# Redesigning a minibinder for an oomycete cytochrome b-c1 subunit

We begin on a largely helical surface of cytochrome b-c1 complex subunit 7 from Oomycota. The patch our minibinder covers offers small aliphatic side chains, exposed tyrosines and a loop carrying acidic residues. Every structure and binding effect here is a computed estimate, still untested in the laboratory.

The target sequence: MSKLIAKVAALYRKKVGESLTQYGLKYDDVLVDTPEVVTALSWLKKKDYLGRTRRIARAADCGLKRSYLTEELQQVQRPFDNYLYEKVQEAEKLQVERDALTKW

The starting binder: NPIALIAIYKYLRQKLALYERRRRDDDDDDDDDDDDDDDDDDDAEKIPMIRSQLRSMEKRVRRAYFFIFFHHFINQ

Here is the predicted structure of the unmutated complex.
């Protein structure tokens, strides 16, 4: 049964990836803006942050127009290039350490 | 489509943060010499409008994140 759960998860990931590609987004672009994500965003290099800002603006335009990126652009998308994931994990680790040190 | 809804929501949050930052520049901007008029000039009216739009979208966006977060939770 664990193989079935893994198969369902892979199919869902594929569907999410297709939607991200249609709008030119990365998975990490759409993460909830928790304090840990906000902290991780503050650690990005300027070019990476600007790229994220531009991807979000482009995706919003596509959503409002009810259109998708051209096929040429879709083919070069890397929706699971998780550029923020490691930083979010580090921010979560720091918060856990801070809470442990200041907790009574 | 839940991804498009989230993109629009995040875009509006980006615009709101930009307008709030410009409002906090209560004096003149010191190093910002950019007179590019592409930015909206009605900040006082746009902030409440954008907040209203964000507020009206909140339930739909939370539902969209529930679907996406389910995928993330499963991949834990």
């Amino acid at each position: 049964m664990s193989k079935l759960i893994a198969k369902v998860a892979a199919l869902y990931r594929k569907k999410v990836g297709e939607s991200l590609t249609q709008y030119g987004l990365k998975y990490d672009d759409v993460l909830v803006d928790t304090p840990e994500v906000v902290t991780a965003l503050s650690w990005l290099k300027k070019k990476d942050y600007l790229g994220r800002t531009r991807r979000i603006a482009r995706a919003a335009d596509c959503g409002l127009k009810r259109s998708y990126l051209t096929e040429e652009l879709q083919q070069v998308q890397r929706p699971f290039d998780n550029y923020l994931y490691e930083k979010v994990q580090e921010a979560e680790k720091l918060q856990v350490e801070r809470d442990a040190l200041t907790k009574w | 489509n839940p991804i498009a809804l989230i993109a629009i929501y995040k875009y509006l949050r980006q615009k709101l943060a930009l307008y709030e930052r410009r409002r906090r520049d209560d004096d003149d901007d010191d190093d910002d010499d950019d007179d590019d008029d592409d930015d909206d000039d009605d900040d006082a009216e746009k902030i409440p409008m954008i907040r209203s739009q964000l507020r009206s979208m909140e339930k739909r966006v939370r539902r969209a994140y529930f679907f996406i977060f389910f995928h993330h939770f499963i991949n834990q």

The binder brings two helices to this surface. The first runs past target residues S19 to Y23, the loop around V30 and D33, and the stretch from T53 to L64. The second lies near target Y12 and Y27. Mutations always refer to the binder, and each design is made from and compared with the current lead, initially the starting sequence.

## 1. I74L

We start in the second helix with I74L, at a residue with no consistent hold on the target. Predicted affinity is essentially unchanged. Leucine finds no lasting partner either, so exchanging these isomers probably alters little. The starting design stays.

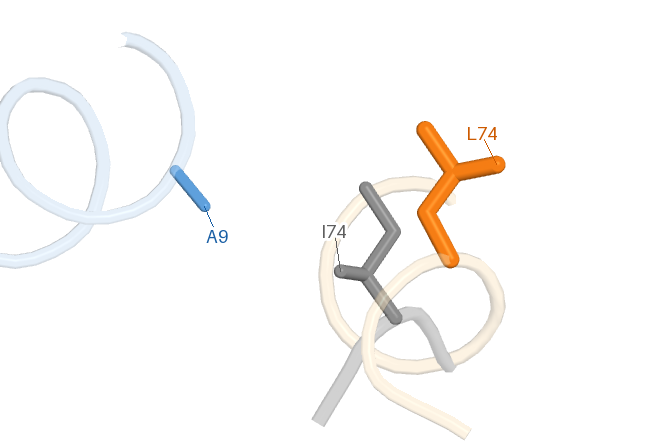
I74L near target A9, with the old side chain gray, the new one orange and target residues blue. Throughout, dashed lines are the polar contacts of just the one model drawn; the description keeps to bonds found in a majority of the models.

## 2. K10R + R13E

Now consider K10R + R13E. Binder K10 lies against target D29, V30 and I56, hydrogen-bonds to the L31 backbone and forms a salt bridge with D33, despite the nearby positive charge of R52. Binder R13 only grazes D33.

The design is inferior by the score, and its placement on the target is uncertain. Arginine may fit the lysine's site poorly, or glutamate may repel D33; we cannot separate the two.

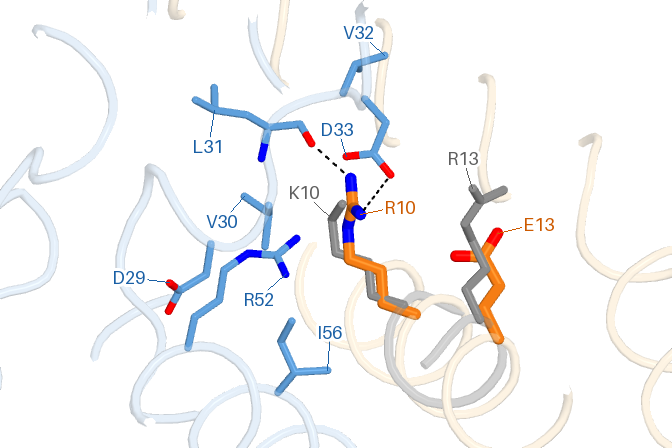
K10R and R13E with target D29 to D33, R52 and I56.

## 3. A7I + K10Y + H71I

In A7I + K10Y + H71I, the outgoing alanine touches target A59, the lysine engages the loop around D33, and the histidine rests against Y12. Predicted affinity is far lower. No reliable bound arrangement emerges. Losing the lysine's charge and crowding position 7 are plausible causes, though neither is isolated.

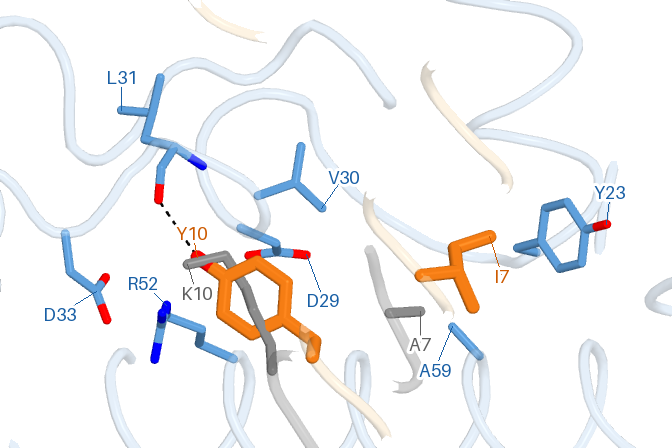
K10Y and A7I with target residues including V30, D33 and A59.

## 4. A7W + K10V + Y11W

A7W + K10V + Y11W stays within the first helix, where A7 meets target A59, K10 pairs with D33, and Y11 covers A57 and A60. By the score, this design is far inferior. The model cannot settle how it docks. Valine offers no salt bridge, and the tryptophans may need more room than this surface allows.

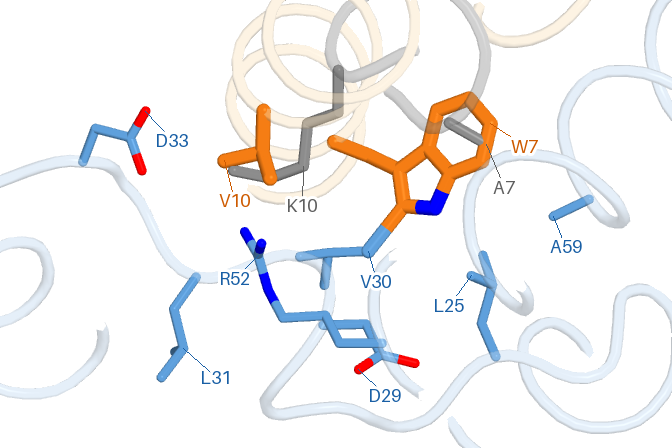
K10V and A7W with target residues including L25, D33 and A59.

## 5. A4L + I8F

Next is A4L + I8F. Binder A4 touches target Y23, while I8 sits over A60, G63 and L64. The score shows no real difference, so the lead stands.

Leucine keeps Y23 and reaches G63, while phenylalanine retains A60 and L64 but leaves G63. Binder I3 trades target S19 for V16, and A7 loses A59. The added bulk seems to redistribute the packing without improving it.

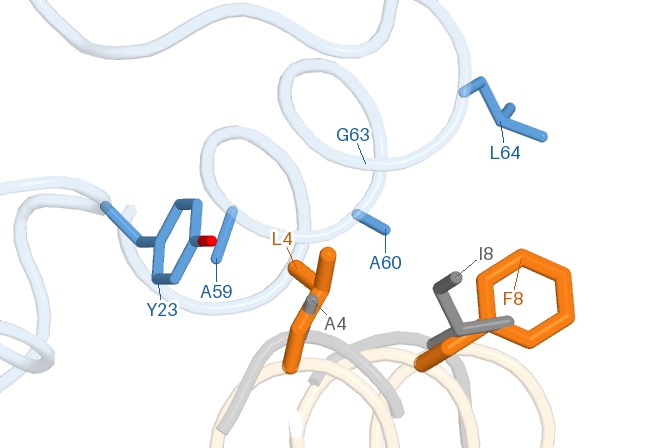
I8F and A4L with target Y23, A59, A60, G63 and L64.

## 6. Y11L

Y11L replaces only the tyrosine lying over target A57 and A60. Here predicted affinity is lower. Leucine touches the same alanines, so the contacts do not explain the loss. Perhaps tyrosine's flat ring covers these small side chains more completely.

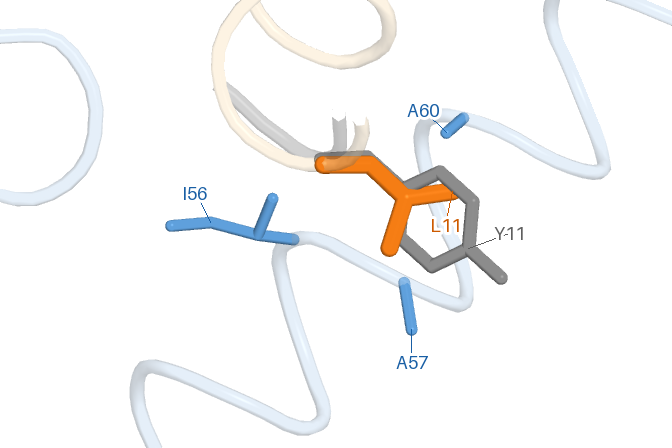
Y11L with target I56, A57 and A60.

## 7. A7I + K10N + Y11K

With A7I + K10N + Y11K, we revisit the binder residues facing target A59, the D33 loop, and A57 and A60, respectively. The result is far inferior by the score, with no trustworthy pose to inspect. Asparagine cannot supply a positive charge, and the new lysine may dislike a nonpolar patch, but the blame cannot be assigned to one mutation.

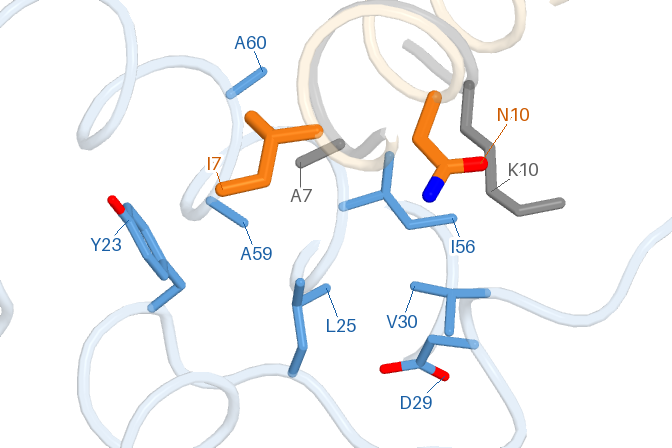
K10N and A7I with target residues including V30, I56 and A59.

## 8. N1S

N1S changes the binder's first residue, which sits just before the helix and touches target Y23. Predicted affinity is higher, and this becomes the current lead. Serine touches the same tyrosine, leaving the gain unexplained by contacts. It might suit the start of this helix better, although asparagine also caps helices well.

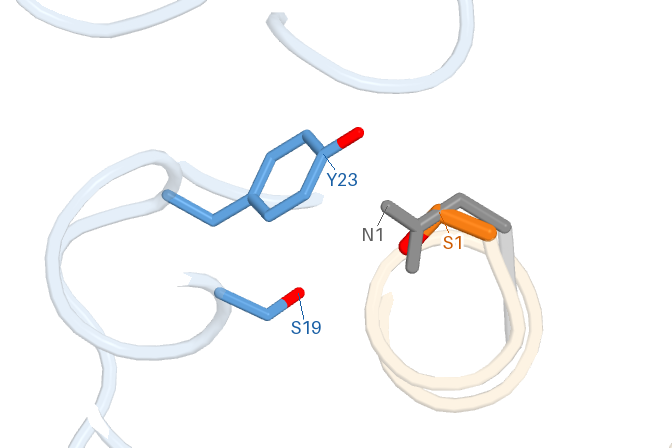
N1S with target S19 and Y23.

## 9. K10D + F67I

K10D + F67I involves both helices. The lysine bonds to target L31 and D33, and the backbone of F67 hydrogen-bonds to Y12. The score rates this design inferior.

Aspartate still touches I56 but loses the loop bonds and puts a negative charge near D33. Isoleucine keeps the backbone bond and leans on Y12. Binder I68 and H72 gain backbone hydrogen bonds to target Y27, while Y65 loses V30 and L31. Charge repulsion is a likely contributor, though the second mutation leaves some doubt.

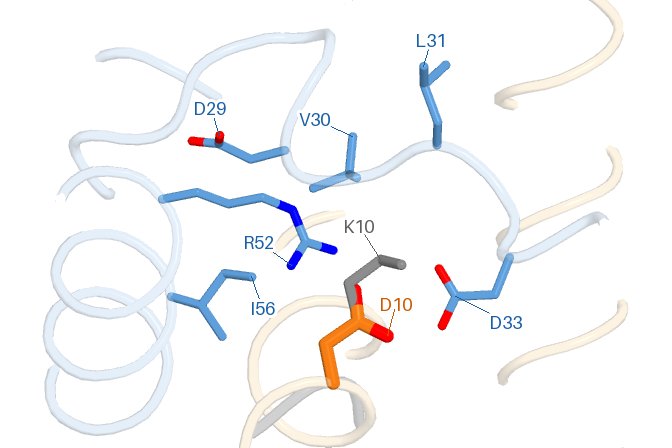
K10D with target D29, V30, L31, D33, R52 and I56.

## 10. F70Y

F70Y adds a hydroxyl to a ring that, in the current lead, rests against target Y12. Predicted affinity stays about level. The tyrosine makes no persistent contact, suggesting that this ring's packing contributes little. We keep phenylalanine.

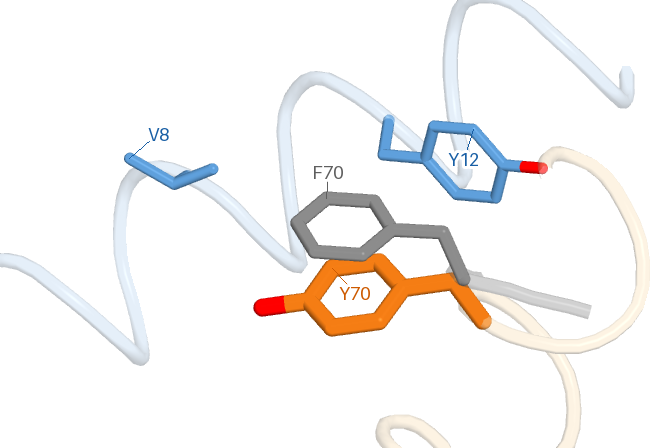
F70Y with target V8 and Y12.

## 11. I3V + F67L

In I3V + F67L, binder I3 starts out against target S19, L20 and Y23, and F67 has its backbone bond to Y12. The score is much the same, and neither mutation is retained.

Valine loses Y23, while leucine preserves the bond, which needs no particular side chain. Binder R13 loses the salt bridge it makes to target D33 in the lead, and Q14 leaves T53 and I56. These contacts appear to be secondary.

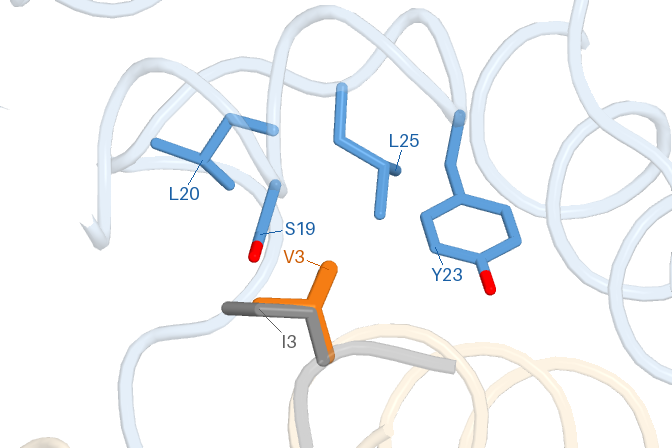
I3V with target S19, L20, Y23 and L25.

## 12. I8V + R13N + I74L

We turn to I8V + R13N + I74L. In the lead, I8 covers target A60, G63 and L64, R13 pairs with D33, and I74 touches A9. Predicted affinity hardly moves, leaving the lead in place.

Valine gives up G63, asparagine loses the salt bridge, and leucine adds target I5. Either these changes offset one another, or each matters little.

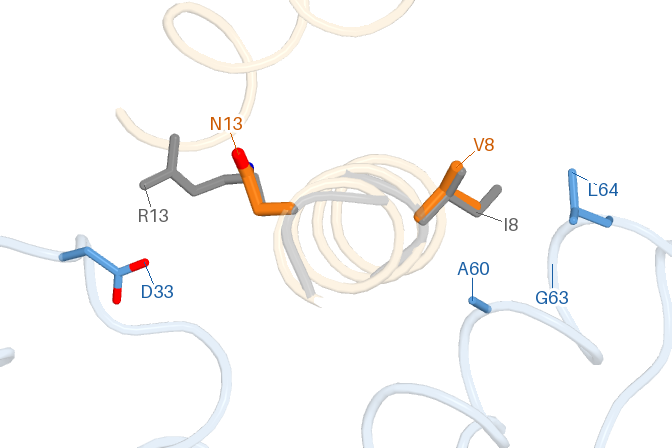
I8V and R13N with target D33, A60, G63 and L64.

## 13. R13K + F69H

R13K + F69H alters the arginine paired with target D33 and a phenylalanine touching V32. This design is superior by the score, and we carry both mutations forward.

Lysine preserves the salt bridge. Histidine lies against target Y27 and L31 and hydrogen-bonds to Y27 and the V30 backbone, while binder Y65 gives up V30 and L31. A ring that can both pack and hydrogen-bond plausibly suits this partly polar site, although lysine may share the credit.

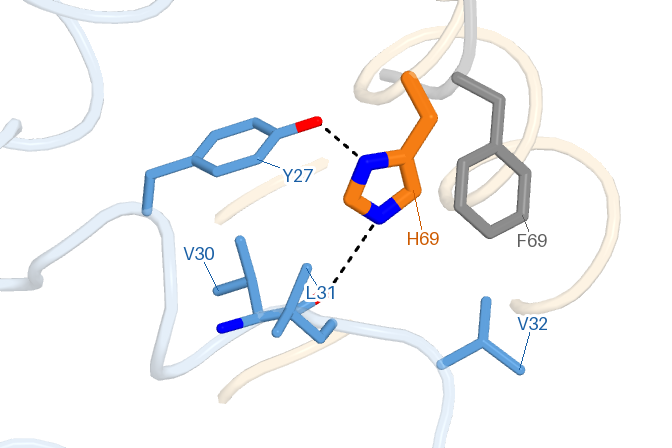
F69H with target Y27, V30, L31 and V32.

## 14. Q14L + F67L

For Q14L + F67L, the old contacts are glutamine against target T53 and I56, and the backbone bond from position 67 to Y12. The design ties with the current lead by the score and is set aside. L14 retains only I56, and L67 keeps the bond. Extra hydrophobicity at position 14 seems to offer little.

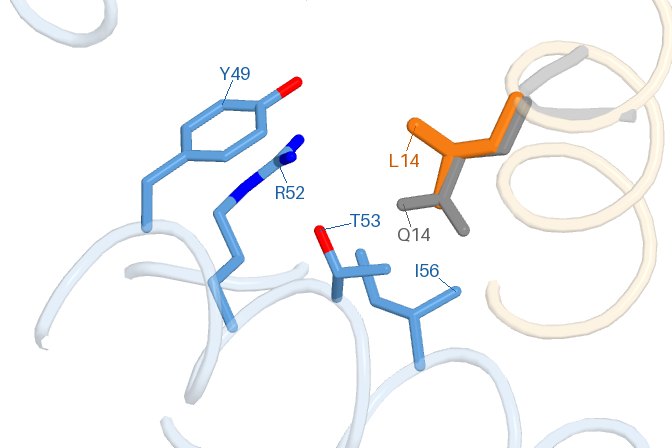
Q14L with target Y49, R52, T53 and I56.

## 15. K10G

K10G removes the side chain that runs past target D29, V30 and I56 and bonds to L31 and D33. Predicted affinity is lower. Glycine merely brushes I56.

This single mutation isolates the lysine's value. Its long chain and charged tip probably both matter, and glycine may also loosen the helix.

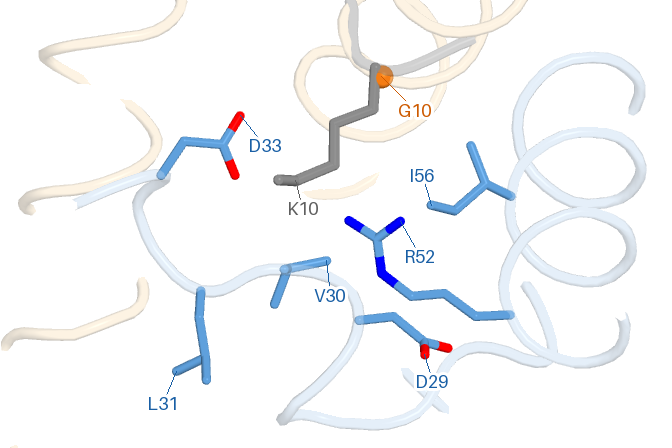
K10G with target D29, V30, L31, D33, R52 and I56.

## 16. I3Y + F67I + H71F

Take I3Y + F67I + H71F. Binder I3 meets target S19, L20 and Y23, F67 bonds through its backbone to Y12, and H71 touches Y12 and Y27. The score is roughly unchanged, so the lead holds.

Tyrosine adds V16, isoleucine keeps the bond, and phenylalanine loses Y27. Binder I68 gains a backbone bond to target Y12, while F70 loses Y12 and I74 loses A9. Gains and losses may cancel.

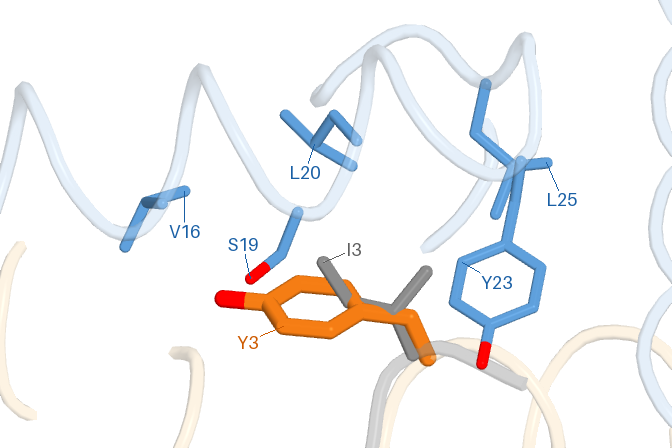
I3Y with target V16, S19, L20, Y23 and L25.

## 17. F67L + I68V + H72D

F67L + I68V + H72D falls within the second helix. In the lead, F67 has its backbone bond to target Y12, I68 skims Y12, V16, Y27 and V30, and H72 has no stable partner. Predicted affinity is higher, making this the current lead.

Leucine keeps the bond, and valine lightly touches V16, Y27 and V30. Aspartate hydrogen-bonds to Y27, and binder H71 gains target R13. A carboxylate is a good partner for a tyrosine hydroxyl, which could explain the gain, but the three mutations are tested together.

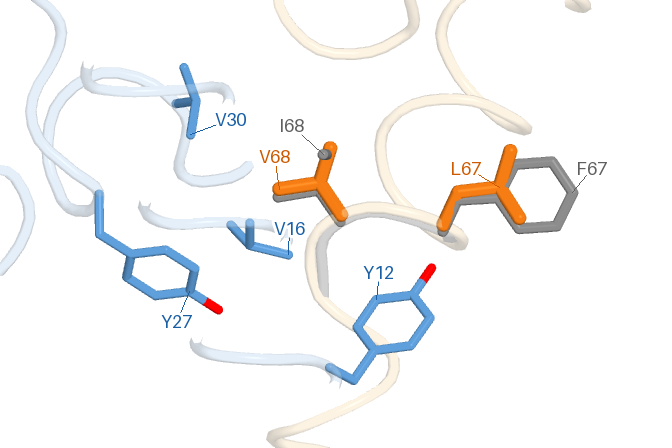
I68V and F67L with target Y12, V16, Y27 and V30.

## 18. I3V + F70L + I74L

I3V + F70L + I74L changes the residues touching target S19, L20 and Y23, then Y12, then V8 and A9. By the score, it is neither superior nor inferior, and the lead is kept.

Valine adds L25, L70 retains Y12, and L74 trades V8 for I5. Binder S1 gains a hydrogen bond to target S19 and A7 reaches L25, while Q14 loses I56. These sites seem tolerant of conservative substitutions.

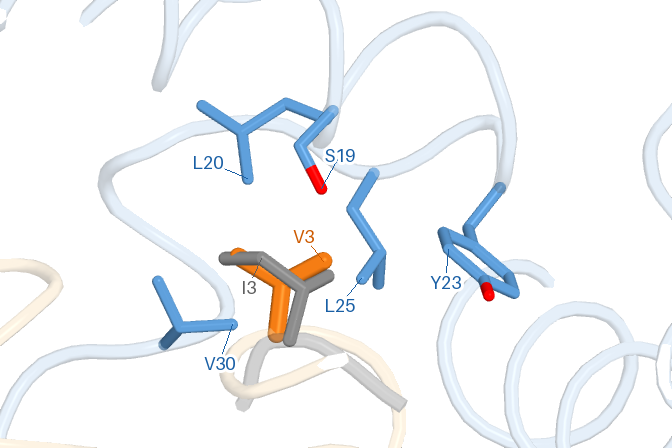
I3V with target S19, L20, Y23, L25 and V30.

## The resulting binder

Design 17 is the best overall, carrying N1S + R13K + F67L + I68V + F69H + H72D. It is far superior to the start by the score, and its interface is predicted with confidence.

Its sequence: SPIALIAIYKYLKQKLALYERRRRDDDDDDDDDDDDDDDDDDDAEKIPMIRSQLRSMEKRVRRAYFLVHFHDFINQ

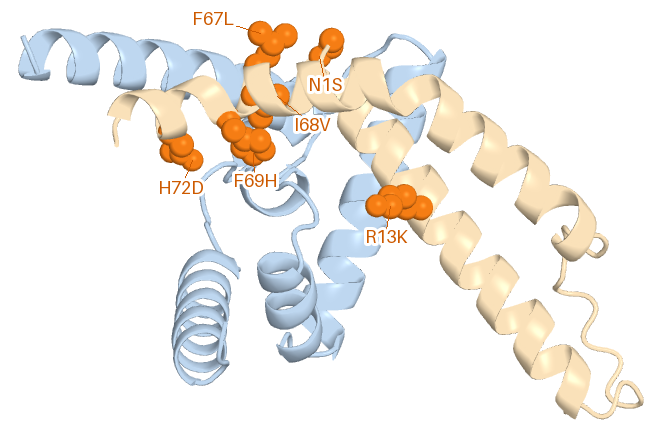
The whole final complex, with the target pale blue, the binder pale orange and side chains that differ from the start as orange spheres.

## What this target wants

On the first helix, the predictions favor lysine at position 10, reaching the target's L31 backbone and D33, and tyrosine at position 11, covering A57 and A60. Serine is preferred to asparagine at position 1. Alanine is the cautious choice at position 7, although larger residues appear there only alongside a replaced K10. Positions 3, 4 and 8 accept varied hydrophobic side chains, and lysine at 13 keeps a seemingly less essential salt bridge to D33.

On the second helix, the predictions favor hydrogen-bonding partners for target Y27: histidine at 69, which also reaches the V30 backbone, and aspartate at 72, each introduced with other mutations. Position 67 meets Y12 through its backbone and tolerates different hydrophobic residues.

The modelled results argue against replacing K10, exchanging Y11 for leucine, or putting acidic side chains near target D33. Simply adding hydrophobic bulk brings no predicted benefit.